# Changing a minibinder against a RelE/ParE family toxin

The target is a type II toxin-antitoxin system RelE/ParE family toxin from Selenomonas.

Target sequence: MSYQILRTAKADEQLRDIVLYRAEVTGRADAALALLDRLEEEITRLADFPESGTRPRYAALRARGYRILIVEKYLVFYKVDKERGTVIIHAIIDARGDYLNLL

Starting binder: DEEEEVDEEMDDILVELIEVIAKFLKGRNPSYWDEAKSIAKRLMKVGGDPDSYKDAIKAYVREEAKKSGISAFRILIMFLLILIEVARQ

The two are predicted to dock like this:
């Protein structure tokens, strides 16, 4: 059974900012588009494999029900709502940053 | 008026650009990418305050998303990417 993928407004804003930043630092819109394609492709796979992400090392995040999908240097934080059959993308964050403040 | 004529020209260019963006996203044909850049250059020549078009852009993107089946998010991101690319040239 395929889950529905939903993204929060916050996750969408983070994804937009990540993609636009890639365009800024590379000077290449094709590189930014490729990053968007890669992130969305991997997120879409969660529809069929909702529990494929890892559990966070921090107990507080695990207790909140987060799972993490790792794509290149980015962490996709999500929760699985089995009752509704949905995967909810809560945040997409650069792994090298202080992402605890962004959740 | 002069301001009204600029608004009408701007709206036509925005609709044209958003339609071509959807075509590009559908098949990834490089010719549509080149066409989108050309249209974006025309948009930059007309001028005007980008903030004044914000709501119009959102509306046109939503209409195109409904028509094409491509997410409004992807169309809007592509719109911004093209503007960034053209502005750097």
């Amino acid at each position: 059974m395929s889950y529905q993928i939903l993204r929060t407004a916050k996750a969408d804003e983070q994804l937009r900012d990540i993609v636009l930043y890639r365009a800024e630092v590379t000077g290449r819109a094709d590189a930014a588009l490729a990053l968007l394609d890669r992130l969305e492709e991997e997120i879409t796979r969660l529809a069929d494999f909702p529990e494929s992400g890892t559990r966070p090392r921090y107990a507080a995040l695990r207790a909140r029900g987060y799972r993490i999908l790792i794509v290149e240097k980015y962490l996709v934080f999500y929760k699985v709502d089995k009752e509704r059959g949905t995967v909810i993308i809560h945040a997409i964050i650069d792994a090298r940053g202080d992402y605890l403040n962004l959740l | 008026d002069e301001e009204e004529e600029v608004d009408e020209e701007m709206d036509d260019i925005l609709v044209e650009l958003i339609e071509v963006i959807a075509k590009f996203l559908k098949g990834r044909n490089p010719s549509y990418w080149d066409e989108a850049k050309s249209i974006a250059k025309r948009l930059m020549k007309v001028g005007g305050d980008p903030d004044s078009y914000k709501d119009a852009i959102k509306a046109y993107v939503r209409e195109e998303a409904k028509k094409s089946g491509i997410s409004a998010f992807r169309i809007l991101i592509m719109f911004l990417l093209i503007l960034i690319e053209v502005a750097r040239q």

All structures and binding effects here are model predictions, and experiments might show something different.

## Trial 1: I77T

Q: What does I77T, in the binder's helix 4, do to the starting design?

A: The variant ranks higher and becomes the baseline. Isoleucine lay against target R16 and L36. Threonine keeps L36, reaches V19 and hydrogen-bonds to R16. Its methyl and hydroxyl groups probably suit a spot where nonpolar side chains meet an arginine.

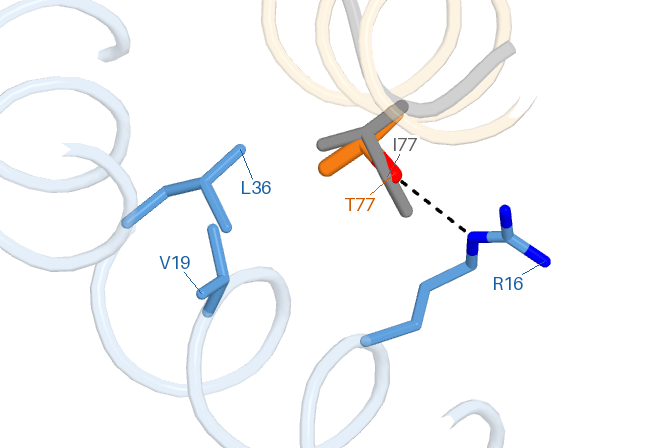
I77T with target R16, V19 and L36, showing the old side chain in gray, the new one in orange and target residues in blue. Each close-up shows one of several predicted models, with close polar atoms joined by dashes; only those that persist from model to model count as bonds in the text.

## Trial 2: M78W

Q: How does M78W, the next position along, fare?

A: It ranks far worse. Methionine only grazed target L33, whereas tryptophan covers V19, A32, L33 and L36. However, binder F24 and W33 both lose target L33, so the bulky ring may displace its own neighbors.

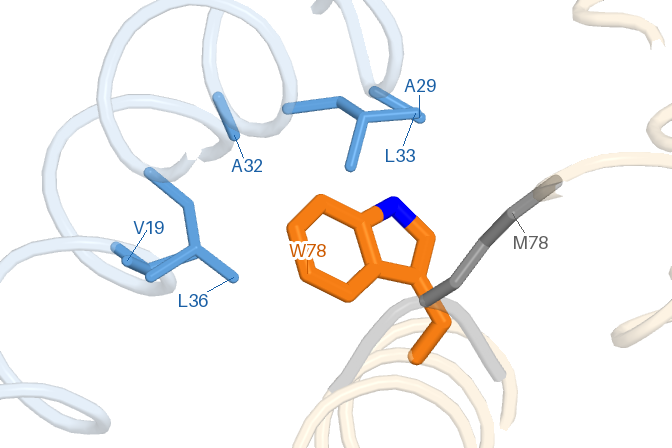
M78W with target V19, A32, L33 and L36.

## Trial 3: R74I + L80Y + R88K

Q: What follows from R74I + L80Y + R88K, all in helix 4?

A: The design scores far below the baseline, and the model cannot place it reliably. Binder R74 had formed salt bridges with target D37 and E40, L80 had touched L20, and R88 had hydrogen-bonded to the E24 backbone. Isoleucine cannot pair with acids, but any of these changes could be responsible.

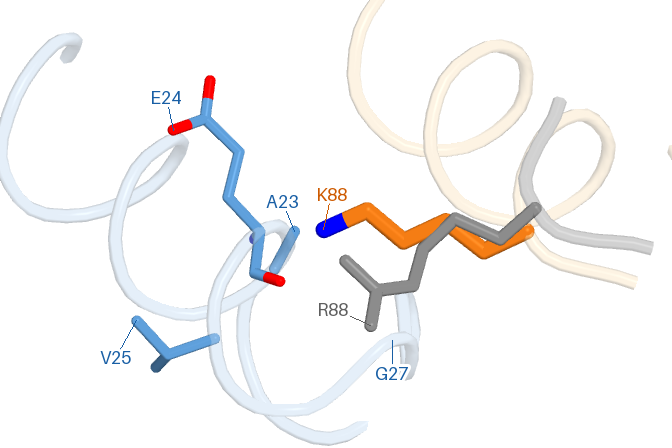
R88K laid onto the earlier design's pose, with target A23, E24 and G27.

## Trial 4: L76H

Q: Where does L76H, in helix 4, rank?

A: Higher, so it is carried forward. Leucine and histidine both rest against target R16, and the contacts alone do not explain the gain. A polar ring may be a better neighbor for arginine.

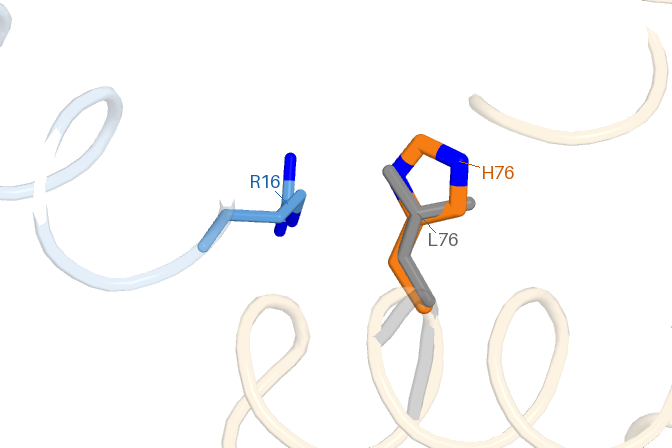
L76H with target R16.

## Trial 5: R28K + F73W + I84V

Q: How does loop change R28K fare alongside F73W + I84V in helix 4?

A: The combination ranks worse. Lysine preserves the salt bridge to target D37, and tryptophan adds L36 to phenylalanine's contacts with D12, L15 and R16. The shorter valine keeps target A23 and E24 but loses L20, while binder T77 loses L36. Thinner packing may contribute, though no change is isolated.

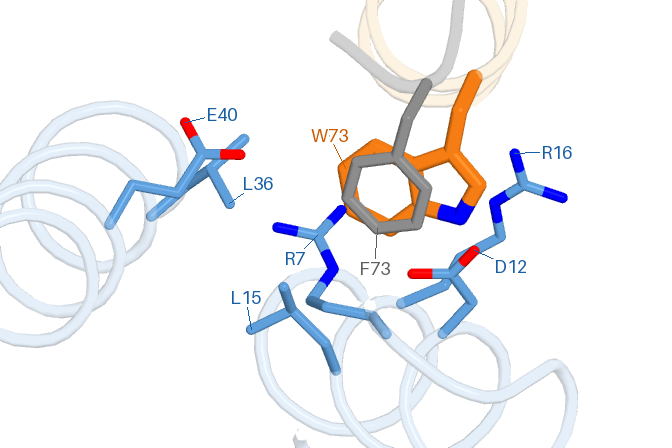
F73W with target D12, L15, R16 and L36.

## Trial 6: E85R

Q: What is the effect of reversing a helix 4 charge with E85R?

A: It scores below the baseline. Glutamate touched target A29 and hydrogen-bonded to its backbone, presumably accepting from an NH group. Arginine, a donor, bonds to the backbone of target G27 instead, apparently a poor exchange.

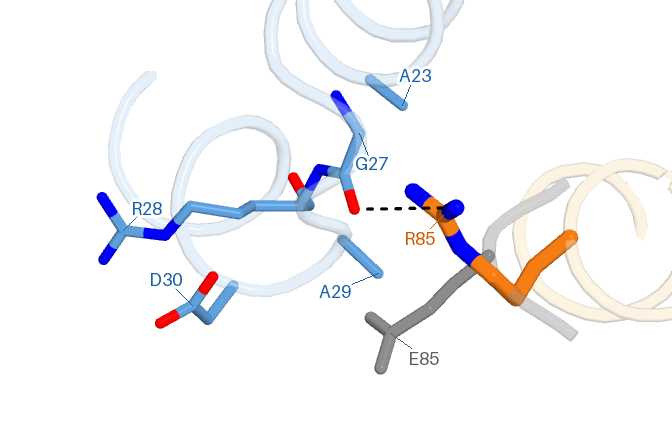
E85R with target G27, R28 and A29.

## Trial 7: R74Q + T77V + E85Q

Q: How does R74Q + T77V + E85Q compare with the baseline?

A: It ranks far lower. At binder 74, the salt bridge to target E40 becomes a neutral hydrogen bond. V77 touches target R16 but lacks the hydroxyl to bond with it, and Q85 touches A29 without the backbone bond. These polar losses may add up, but their shares are unknown.

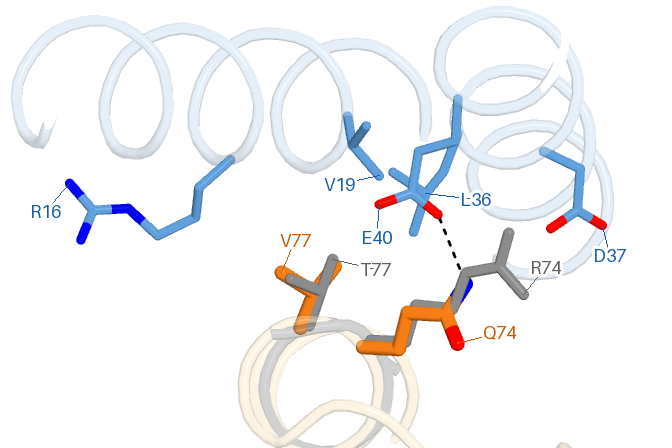
T77V and R74Q with target R16, L36 and E40.

## Trial 8: F73M

Q: What happens with F73M on its own?

A: The design ranks far worse, with no dependable binding arrangement predicted. Phenylalanine lay across target D12, L15 and R16. Methionine is also hydrophobic, which suggests that the flat, rigid ring matters here.

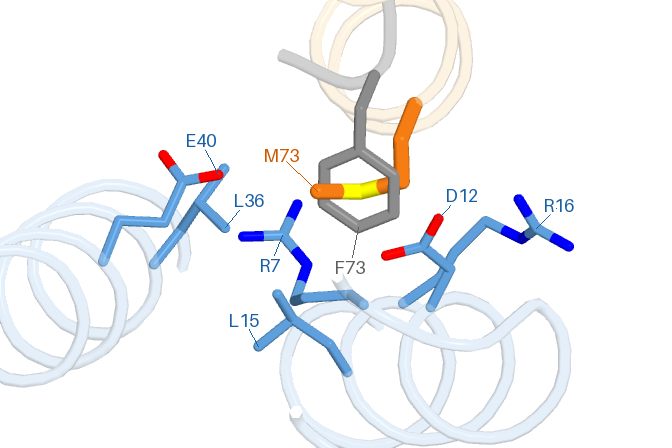
F73M with target D12, L15 and R16.

## Trial 9: F24L + F73W + M78R

Q: How does F24L, in helix 1, do together with F73W + M78R?

A: The variant scores far below the baseline. W73 adds target L36 and a hydrogen bond to the D12 backbone. But binder L24 loses the contact phenylalanine had with target L33, R78 brings a charge against that leucine, and binder R28 loses its salt bridge to D37. Disruption around target L33 is a plausible cause.

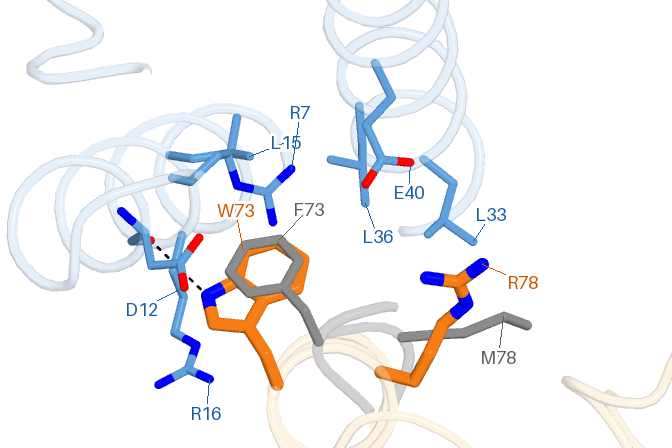
F73W and M78R with target D12, L15, R16, L33 and L36.

## Trial 10: E85Y

Q: What does the aromatic change E85Y do?

A: It ranks lower. Tyrosine only brushes target G27, giving up glutamate's contact and backbone bond with A29. Binder L81 loses A29 too. The ring seems unable to replace the carboxylate's hold.

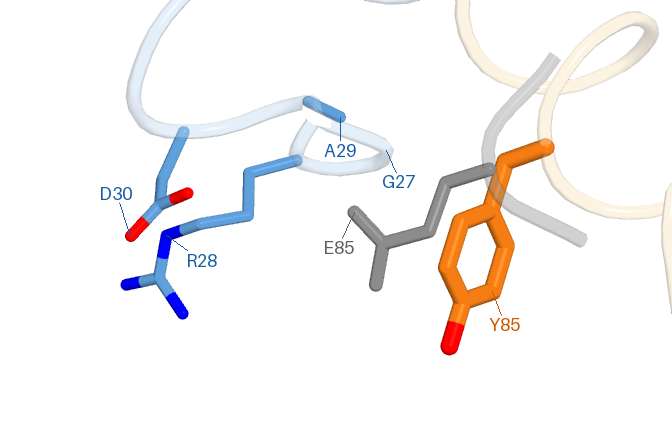
E85Y with target G27 and A29.

## Trial 11: F24Y + A87R + R88L

Q: How does F24Y fare with A87R + R88L, late in helix 4?

A: The design ranks better, and all three changes enter the baseline. Binder Y24 meets target L33 more lightly than phenylalanine did, and position 87 has no lasting target contact before or after. L88 rests against target E24, replacing arginine's bond to that backbone and its contact with G27. The contacts offer no clear explanation, and no single change can take the credit.

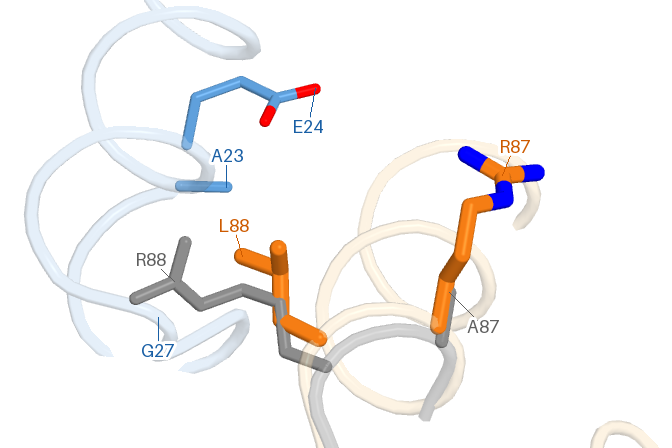
R88L and A87R with target A23, E24 and G27.

## Trial 12: F73Y

Q: What comes of adding a hydroxyl with F73Y?

A: It ranks about level, and the baseline keeps F73. Tyrosine retains the contacts with target D12, L15 and R16 and adds hydrogen bonds to the D12 and R16 backbones. The shared ring seems to matter more than the extra bonds.

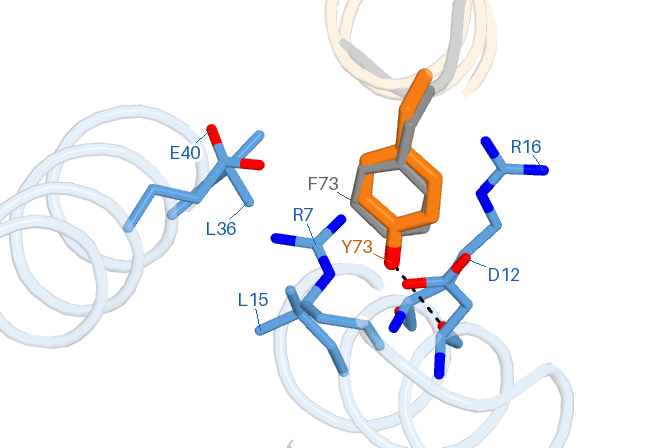
F73Y with target D12, L15 and R16.

## Trial 13: L81A

Q: What does shortening a helix 4 side chain with L81A do?

A: The rank is essentially unchanged, and L81 stays. Leucine touched target V19, L20, A29, A32 and L33, while alanine reaches only A29. Neighbors may compensate, as binder T77 gains V19 and M78 gains A29 and L33.

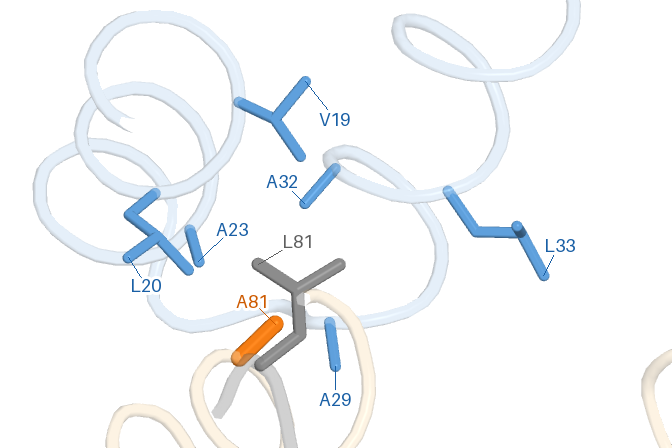
L81A with target V19, L20, A29, A32 and L33.

## Trial 14: M78Y + I82K + E85D

Q: Where does M78Y + I82K + E85D, all in helix 4, land?

A: It scores far below the baseline. Y78 touches target L33 and L36 and hydrogen-bonds to D37, but binder W33 loses A29 and D30. K82 gives up isoleucine's faint contact with target A29, and the shorter D85 misses the A29 backbone bond. Crowding at 78 and that missing bond are both possible causes.

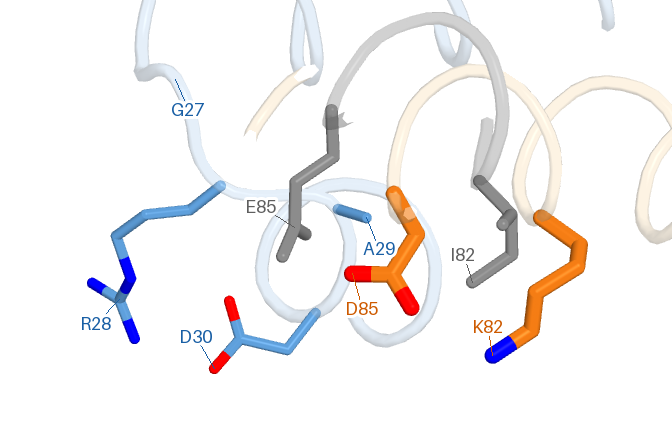
E85D and I82K with target G27, R28, A29 and D30.

## Trial 15: R74M + M78K + L80V

Q: What is the result of R74M + M78K + L80V?

A: It ranks far lower, and its placement on the target is uncertain. The changes remove the charge that paired with target E40, introduce one where methionine grazed L33, and shorten the side chain that met L20. Each could hurt, and this trial cannot separate them.

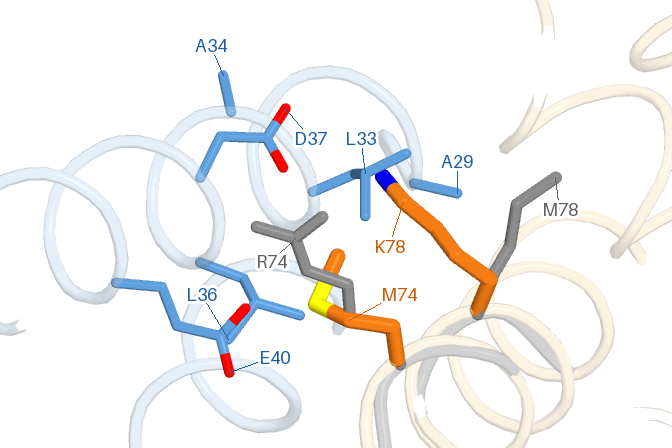
R74M and M78K laid onto the earlier design's pose, with target L33, D37 and E40.

## Trial 16: L81F

Q: How does enlarging position 81 with L81F turn out?

A: The variant ranks far worse and yields no trustworthy model of the complex. Leucine sat among target V19, L20, A29, A32 and L33. Since alanine is tolerated, the likely problem is too little room for a ring.

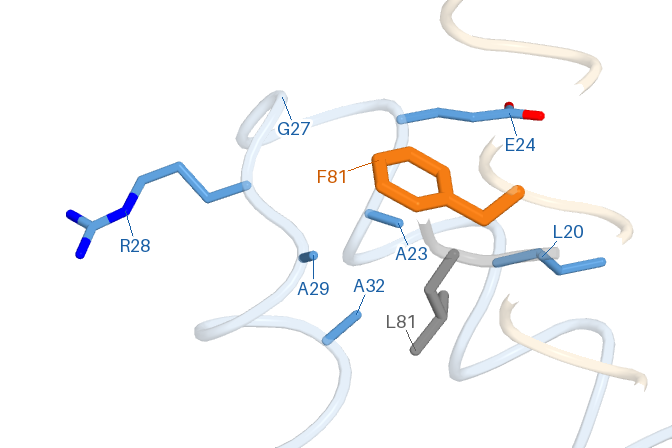
L81F with target L20, A29 and A32.

## Trial 17: L83M

Q: What effect does L83M, in helix 4, have?

A: It scores about the same, so the baseline stands. Neither side chain makes a lasting target contact, which fits a neutral result for this conservative swap.

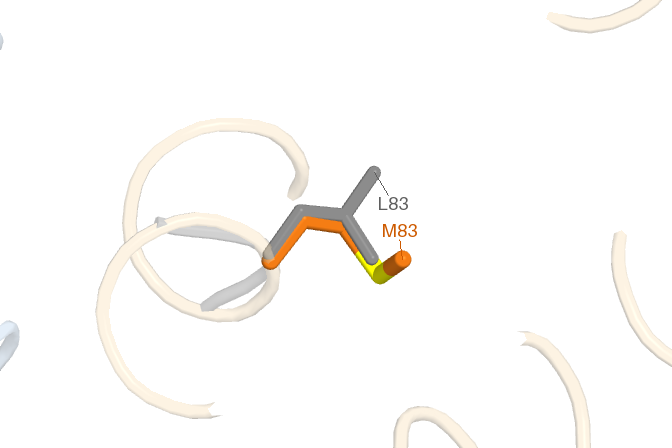
L83M, with no target residue close enough to draw.

## Trial 18: R28W

Q: How does R28W, in the binder's loop, compare?

A: It ranks far lower. Arginine formed a salt bridge with target D37, while tryptophan finds no stable partner on the target. Binder W33 also loses target L33. The charge pair probably helps hold this side of the interface.

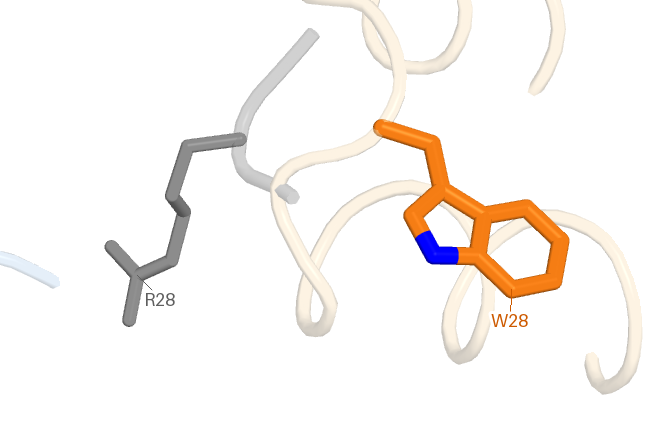
R28W, with the old binder laid onto the new pose and no target residue close enough to draw.

## Trial 19: E85V

Q: What happens with the nonpolar change E85V?

A: The design scores below the baseline. Valine touches target R28 and A29, but its side chain cannot hydrogen-bond. Every replacement tried at binder 85 loses the A29 backbone bond, suggesting that glutamate's reach and carboxylate both matter.

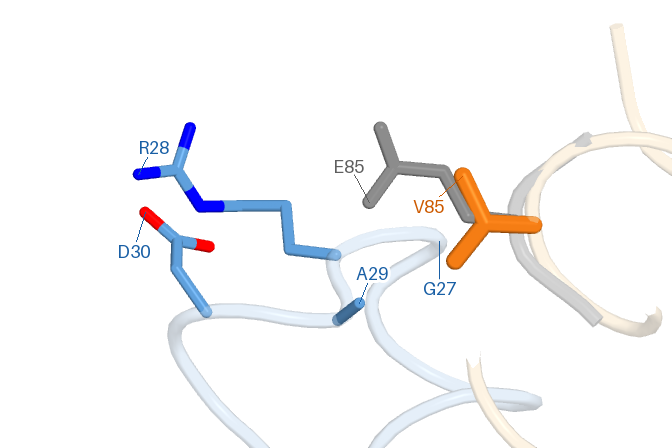
E85V with target R28 and A29.

## What this target wants from a binder

The best design comes from trial 11 and carries F24Y + L76H + I77T + A87R + R88L. It ranks far above the start, and its interface is predicted with confidence.

Final binder: DEEEEVDEEMDDILVELIEVIAKYLKGRNPSYWDEAKSIAKRLMKVGGDPDSYKDAIKAYVREEAKKSGISAFRIHTMFLLILIEVRLQ

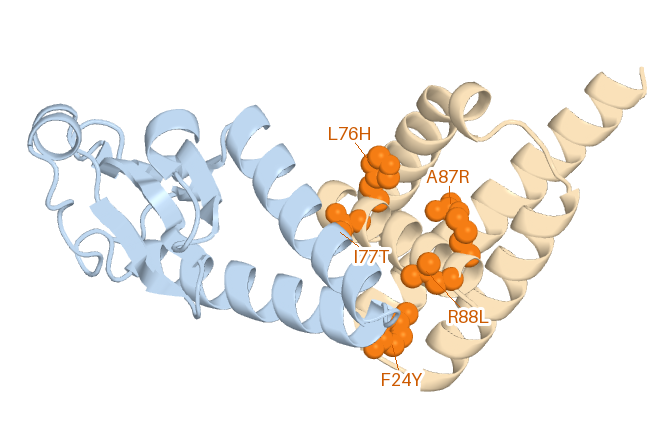
The final complex, with the target pale blue, the binder pale orange and side chains that differ from the start as orange spheres.

The predictions favor an interface carried mainly by binder helix 4. Position 73 suits phenylalanine or tyrosine against target D12, L15 and R16. Beside target R16, histidine at 76 and threonine at 77 each outrank the original nonpolar residue. Binder L80, L81, I84 and L88 cover the surface around target L20 and E24, although alanine also serves at 81. Binder L25 and W33 meet target L33.

The favored designs also keep positive side chains at binder 28 and 74, facing target D37 and E40, and glutamate at 85 for the A29 backbone. The evidence for 74 comes only from combined changes.

The predictions argue against removing the ring at 73, putting phenylalanine at 81 or tryptophan at 28 or 78, and replacing E85. Other replacements for M78 also fare poorly, though only in combinations. Added contacts do not by themselves raise predicted binding, especially when neighboring contacts are lost.